The starting design was a 72-residue helical minibinder set against a ribonuclease P protein component from Muribaculaceae. Its first helix lay across the target's strands, while its third and fourth helices met a helix and loop near the target's N terminus.

Target sequence: MDYKLSKDEKLTSRTAIERLFDEGKSIMAFPLRAAYRLRPCGEHPVQFLISIPKKRIRKAVGRVTLRRRTREAYRLARRELLLPALEQHGIGVDIAFVYLDSTPVPYSVISEKMNHLLTRIAQEAAEQQLPDNKEESK

Starting binder sequence: EEEEEEEEESESKAELFLEILIGLAEEALDLPDVSPELKEKLRRILEEGASVKDIMNILSEYGIFDLFFEVD

Predicted structure:
């Protein structure tokens, strides 16, 4: 299995992003927060985006670095921590990551918090079925 | 760890999503593939206190979501 990210893993659909904001949940693992929405697994089990707001990290070079670190942490962790649960349960997820600290943190911290976020999302996927998620929906 | 991370600062999903979208709009200002005209629209709405809908309209209408992160 390869660890490369593909263009199909980008969360770009307006409809999907709007539903993420309307129906999604969030988990904090400071300095990261993940807004996410479980959905039926399609051709793209996970789609995601990363936001590093300027009010948090004022210098563009810092934002570029943190985006790269956050993407790399996701890229390395997703195949072991997230994808198996999604595939096992026929579930996909849309995720928006946001950086909330006012200073850049080392990659090791980003990786640790990413692992935490993905593990939590995977646990929820294993326990739920879909966004209207009343379990055995009526 | 707390099961839901139910923080009071998450009191507004709209505020979280606005912050996410503001960050994306700010990144678009740094992208070379975004036209100067579109960058000026983004600067204006960011300075005026943009809503989630305003930012989403611009980012979606101009296909800017496709320009974030490179995978190769």
């Amino acid at each position: 299995m390869d660890y490369k990210l593909s263009k199909d893993e980008k969360l770009t659909s307006r409809t999907a992003i709007e539903r993420l904001f309307d129906e999604g949940k969030s988990i904090m693992a400071f300095p990261l927060r993940a807004a996410y929405r479980l959905r039926p697994c399609g051709e793209h089990p996970v789609q995601f985006l990363i936001s590093i707001p300027k009010k948090r990290i004022r210098k563009a070079v810092g934002r570029v670095t943190l985006r790269r670190r956050t993407r790399e942490a996701y890229r390395l962790a997703r195949r072991e921590l997230l994808l198996p649960a999604l595939e096992q349960h026929g579930i996909g997820v849309d995720i928006a990551f946001v950086y909330l600290d006012s200073t850049p943190v080392p990659y090791s911290v980003i990786s640790e918090k990413m692992n935490h976020l993905l593990t939590r999302i995977a646990q929820e996927a294993a326990e739920q079925q879909l966004p209207d998620n009343k379990e055995e929906s009526k | 760890e707390e099961e839901e991370e139910e923080e009071e600062e998450s009191e507004s999903k709209a505020e979280l999503f606005l912050e996410i979208l503001i960050g994306l709009a700010e990144e678009a200002l740094d992208l070379p593939d975004v036209s100067p005209e579109l960058k000026e629209k983004l600067r204006r709405i960011l300075e005026e206190g943009a809503s989630v809908k305003d930012i989403m309209n611009i980012l979606s209408e101009y296909g800017i979501f496709d320009l974030f992160f490179e995978v190769d």

All structures and outcomes described here were computed, and none was measured. Binder Ile20 and Leu24 rested on the strands around target Ser51, and binder Phe17, Leu21 and Met56 gathered around target Phe21. Binder Glu19, Glu27 and Asp30 paired with target Arg56, Arg67 and Arg63, respectively. Each variant was compared with its parent, the best design up to that point.

Mutating glutamate 27 to glutamine, phenylalanine 68 to aspartate and phenylalanine 69 to valine was predicted to be neutral, and the parent stayed. Gln27 exchanged the salt bridge to target Arg67 for hydrogen bonds to the backbone of target Ile50 and Ile52. Val69 lost the ring's contacts with target Lys10, Phe48 and Arg71, so gains and losses may have cancelled.

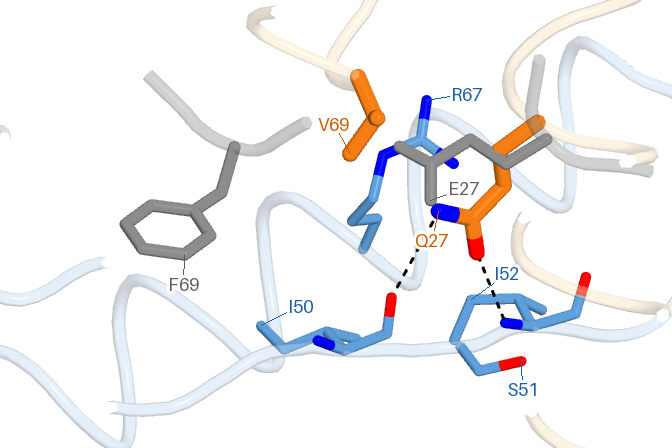
Phenylalanine 69 to valine and glutamate 27 to glutamine, with old side chains gray, new ones orange, and target Ile50, Ser51, Ile52 and Arg67 blue. Dashes in these pictures mark polar contacts in a single prediction; the description keeps to bonds found in a majority of the models.

A variant with serine 10 to threonine, leucine 21 to phenylalanine and glutamate 70 to methionine was predicted to bind worse. The new ring lay against target Ile17 instead of target Phe21. Binder Phe69 also lost its backbone hydrogen bond to target Lys10, suggesting a disturbance that reached the fourth helix.

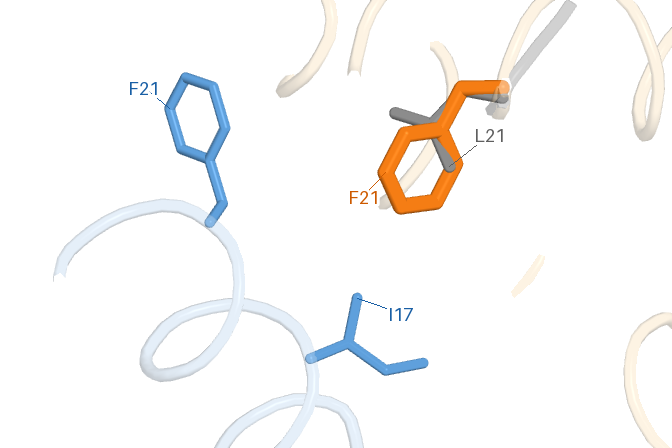
Leucine 21 to phenylalanine, beside target Ile17 and Phe21.

Together, glutamate 26 to glycine, glutamate 27 to asparagine and phenylalanine 69 to tyrosine were predicted to weaken binding. Asn27 and Tyr69 both found hydrogen bonds, but Gly26 gave up the packing and backbone hydrogen bond at target Lys54. That loss, along with glycine's poor helix propensity, may have outweighed them.

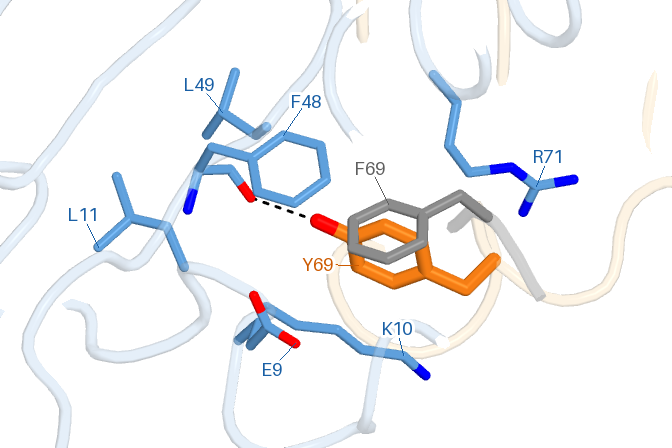
Phenylalanine 69 to tyrosine, with target Lys10, Phe48 and Arg71.

Changing glutamate 1 to glutamine, glutamate 5 to methionine, glutamate 19 to phenylalanine and leucine 21 to valine was predicted to impair binding. Val21 still touched target Phe21, and the ring at position 19 reached target Val98 and Leu100. The salt bridge to target Arg56 disappeared, however, and broader packing was perhaps a poor substitute at this basic loop.

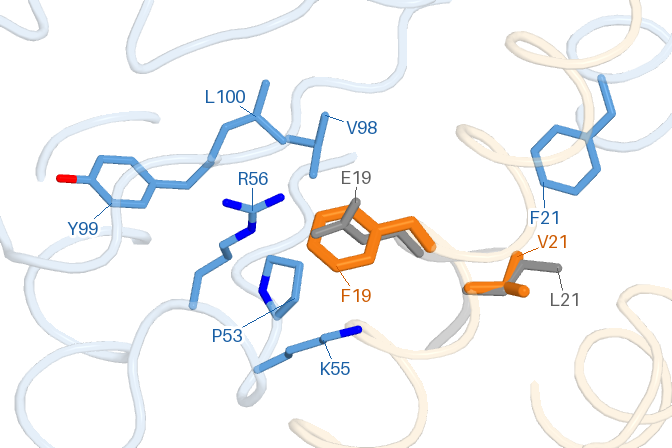
Glutamate 19 to phenylalanine and leucine 21 to valine, with target Phe21, Arg56, Val98 and Leu100.

Glutamate 4 to proline, glutamate 26 to aspartate and phenylalanine 68 to methionine left predicted binding about the same, and the parent was retained. Positions 4 and 68 made no lasting contact before or after, and the shorter Asp26 held target Lys54 as glutamate had.

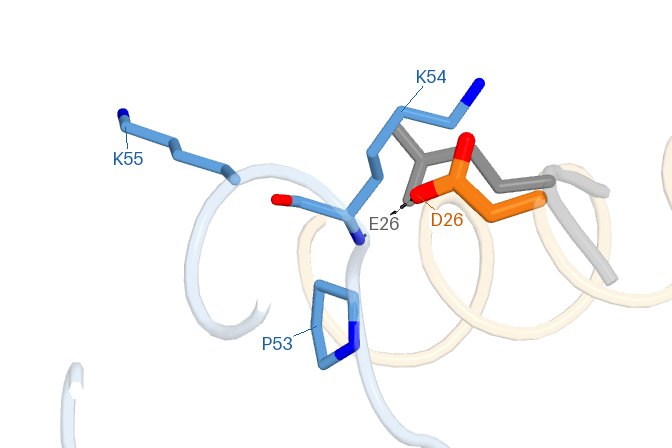
Glutamate 26 to aspartate, beside target Pro53, Lys54 and Lys55.

Combining glutamate 26 to aspartate, glutamate 27 to leucine, lysine 53 to arginine and phenylalanine 65 to methionine was predicted to improve binding, and this variant became the parent. Leu27 packed against target Arg67 without the former salt bridge, plausibly using the arginine's aliphatic stem. Asp26 kept its hold, Arg53 made no stable contact, and Met65 retained target Thr12 but left Ile17. These contacts do not readily explain the gain.

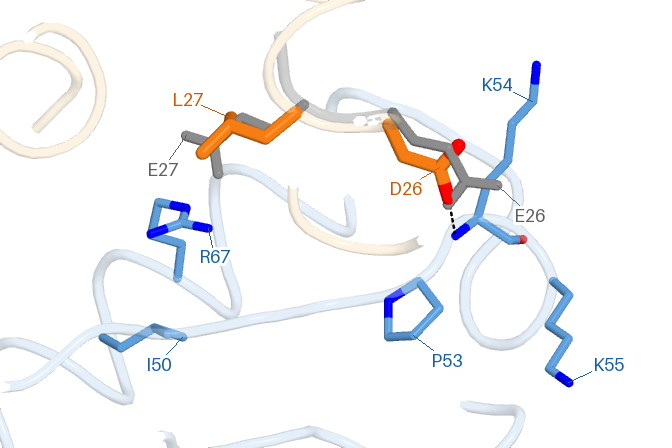
Glutamate 26 to aspartate and glutamate 27 to leucine, with target Lys54 and Arg67.

With lysine 13 to isoleucine, methionine 65 to tryptophan and valine 71 to threonine, the design was predicted to bind much worse. Trp65 regained target Ile17, but Ile13 only grazed target Phe21, whereas lysine had hydrogen-bonded to the backbone of target Phe21, Asp22 and Gly24. A short, branched side chain may have been unable to replace those bonds.

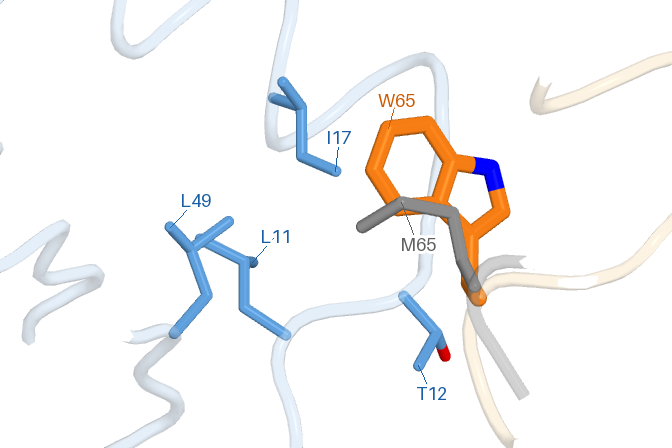
Methionine 65 to tryptophan, with target Thr12 and Ile17.

Leucine 24 to isoleucine, aspartate 30 to asparagine, aspartate 66 to proline and glutamate 70 to arginine were together predicted to be strongly deleterious. The variant could not be placed reliably on the target. The mutations removed the charge facing target Arg63, reshaped the side chain on target Leu49 and Ser51, and put proline in a helix, any of which could have mattered.

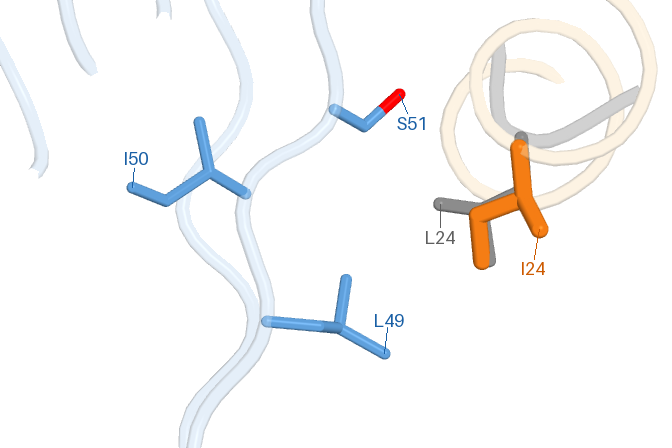
Leucine 24 to isoleucine, with target Leu49, Ile50 and Ser51.

A variant carrying lysine 13 to leucine, leucine 16 to glycine, isoleucine 20 to leucine and aspartate 26 to alanine was predicted to diminish binding sharply. Its binding mode was also uncertain. All four parent residues had touched the target, with Leu16 on target Arg33 and Ile20 on target Ser51, Ala96 and Val98, so the first helix probably lost support along its length.

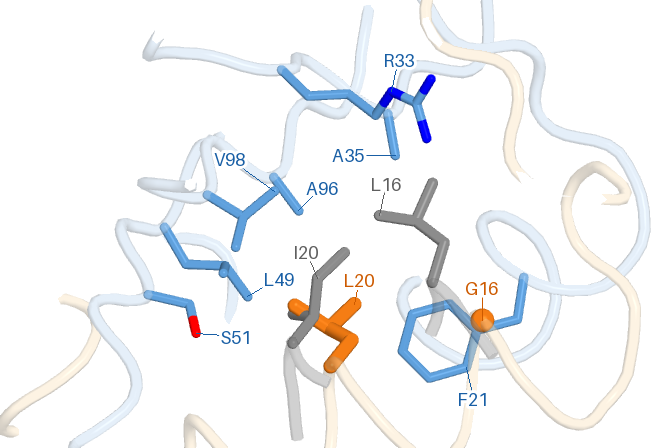
Isoleucine 20 to leucine and leucine 16 to glycine, overlaid on the parent's pose, with target Arg33, Ser51, Ala96 and Val98.

Lysine 13 to methionine, phenylalanine 17 to methionine, methionine 56 to phenylalanine and asparagine 57 to lysine were jointly predicted to weaken binding. Met13 traded lysine's hydrogen bonds for packing on target Gly24 and Lys25, Met17 added target Leu20, and Phe56 added target Glu18. Lys57 lost asparagine's hydrogen bond to target Arg14 and brought a like charge near it, a possible cause.

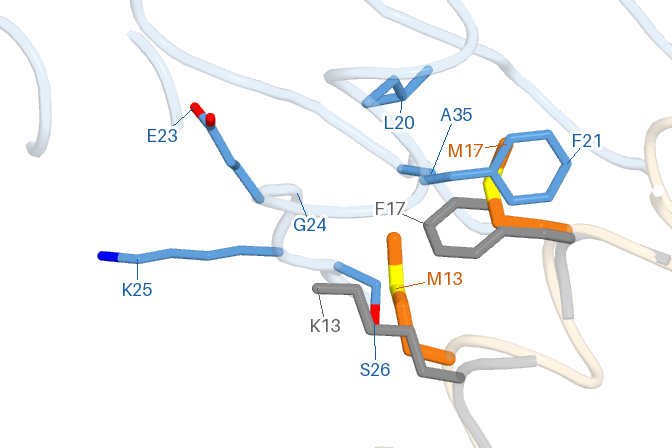
Lysine 13 to methionine and phenylalanine 17 to methionine, with target Leu20, Phe21, Gly24 and Lys25.

Mutating leucine 16 to arginine, aspartate 66 to tryptophan and phenylalanine 69 to tryptophan was predicted to impair binding severely. No dependable model of the complex emerged. Arginine may have been repelled by target Arg33, where leucine had packed, and paired tryptophans may have crowded target Lys10.

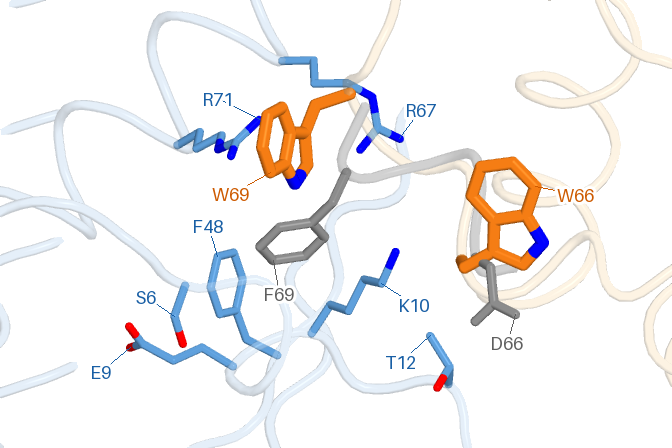
Phenylalanine 69 and aspartate 66 to tryptophan, overlaid on the parent's pose, with target Lys10, Thr12 and Phe48.

The combination of lysine 13 to methionine, phenylalanine 17 to methionine and leucine 21 to methionine was predicted to boost binding and was carried forward. Met13 spread over target Leu20, Gly24, Lys25 and Ala35, and Met17 covered target Leu20 and Phe21. Met21 only brushed target Ile17, while binder Ala14 now met target Phe21. Flexible side chains seemed to suit this patch, which suggested that the earlier setback with Met13 and Met17 came from positions 56 and 57, or from the absence of Met21.

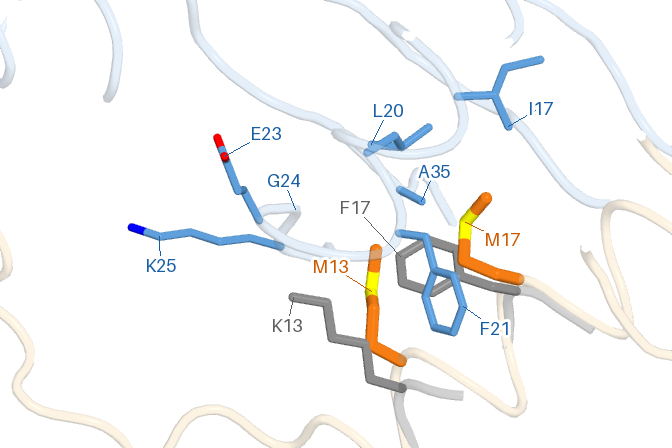
Lysine 13 to methionine and phenylalanine 17 to methionine, with target Ile17, Leu20, Phe21, Gly24, Lys25 and Ala35.

Glutamate 61 to aspartate, aspartate 66 to glutamate and phenylalanine 69 to tryptophan were predicted to be beneficial, giving a new parent. Asp61 formed a new salt bridge with target Arg14, and Glu66 traded a backbone hydrogen bond to target Lys10 for packing and hydrogen bonding at target Thr12. Trp69 kept target Lys10 but lost Leu5 and Arg71. The new polar contacts may explain the gain, and tryptophan at position 69 was evidently acceptable in this setting.

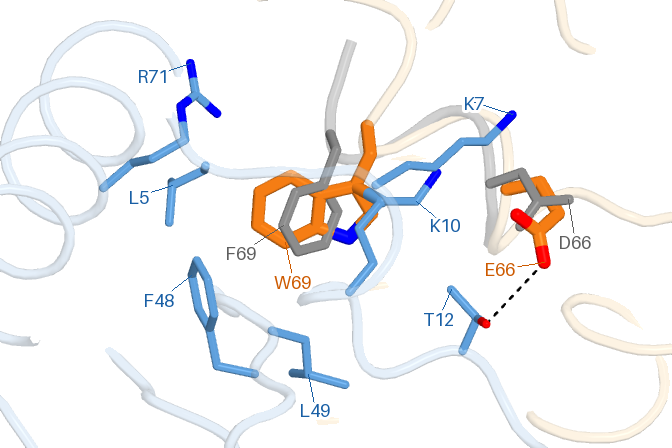
Phenylalanine 69 to tryptophan and aspartate 66 to glutamate, with target Leu5, Lys10, Thr12 and Arg71.

A variant with glutamate 1 to proline, methionine 56 to phenylalanine and serine 60 to alanine was predicted to bind worse. Phe56 lacked methionine's contact with target Glu18, and Ala60 largely withdrew from target Arg14. Both variants containing Phe56 had lost ground, hinting that a rigid ring fitted poorly, though it was never tested alone.

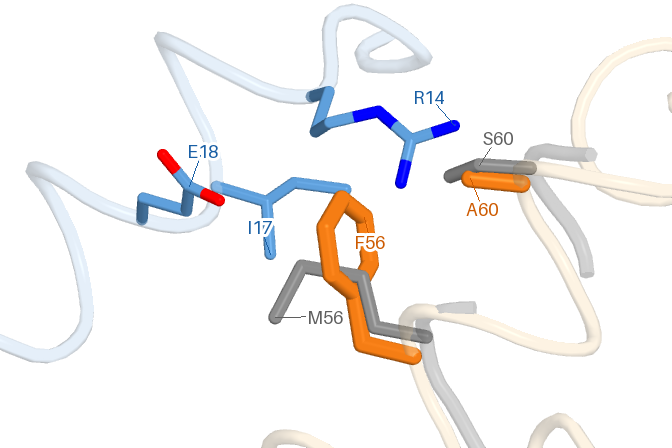
Methionine 56 to phenylalanine and serine 60 to alanine, with target Arg14, Ile17 and Glu18.

Changing methionine 21 to glutamate, valine 52 to proline, tryptophan 69 to phenylalanine and aspartate 72 to glutamate was predicted to weaken binding greatly. Phe69 bonded through its backbone to target Lys10, but Glu72 lost the backbone bond to target Arg71. Glu21 and Pro52 both lay against target Phe21, and binder Met56 slipped off target Arg14 and Glu18. A charge in this nonpolar patch and proline in the third helix were plausible causes.

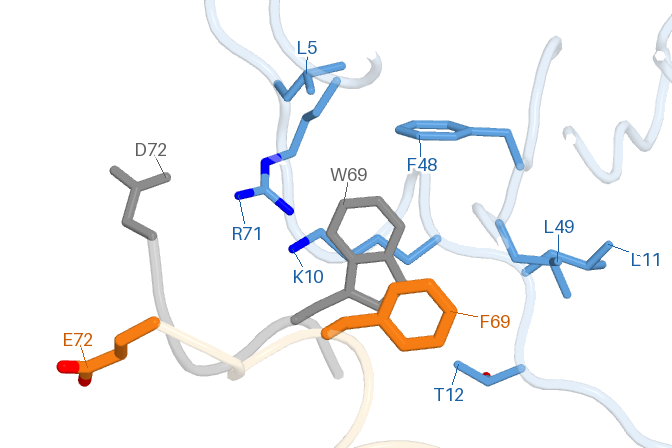
Tryptophan 69 to phenylalanine and aspartate 72 to glutamate, with target Lys10, Leu49 and Arg71.

Methionine 13 to leucine, glutamate 19 to tyrosine and aspartate 30 to glutamate were together predicted to diminish binding substantially. Glu30 preserved the salt bridge to target Arg63, but Tyr19 forfeited the one to target Arg56 and made only glancing contacts. Leu13 touched target Phe21 and Gly24 but no longer Lys25 or Ala35. Both losses probably contributed.

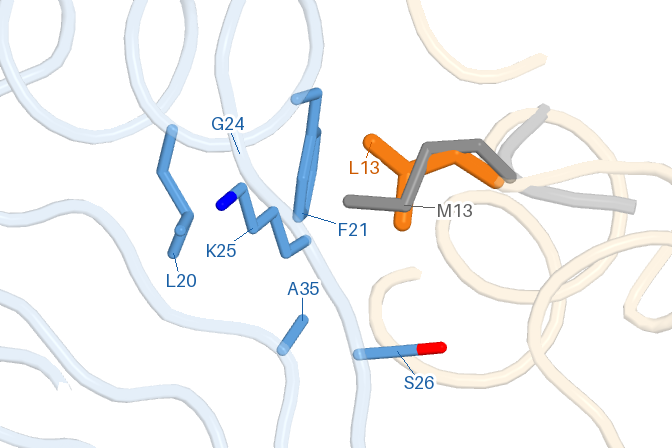
Methionine 13 to leucine, with target Phe21, Gly24, Lys25 and Ala35.

The best design overall was the parent that acquired Asp61, Glu66 and Trp69. It also carried Met13, Met17, Met21, Asp26, Leu27, Arg53 and Met65, and its Arg53 now paired with target Glu18. It was predicted to bind far better than the starting design, with a confidently modelled interface.

Final binder sequence: EEEEEEEEESESMAELMLEIMIGLADLALDLPDVSPELKEKLRRILEEGASVRDIMNILSDYGIMELFWEVD

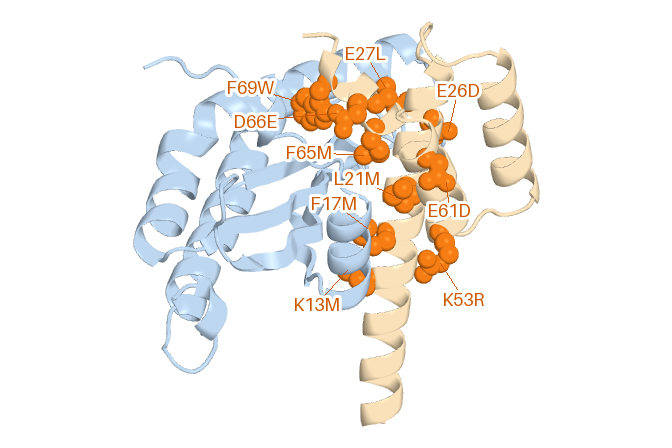
The final complex, with the target pale blue, the binder pale orange and side chains that differ from the start as orange spheres.

Although the mutations were always tested in groups, the predictions favored a nonpolar center with acidic edges. Binder Leu16, Ile20 and Leu24 covered the target's strands, flexible methionines at 13, 17 and 56 fitted the region from target Ile17 to Lys25, and Leu27 and Trp69 lay against target Arg67 and Lys10. Carboxylates suited binder positions 19, 30 and 61, facing target Arg56, Arg63 and Arg14, and positions 26 and 66, which hydrogen-bonded to target Lys54 and Thr12.

The predictions disfavored variants with branched residues at binder position 13, aromatic rings at 19, 21 or 56, a charge at 21, or positive charges at 16 or 57 near the target's arginines. Glycine or proline at helical positions that touched the target also consistently accompanied weaker predicted binding.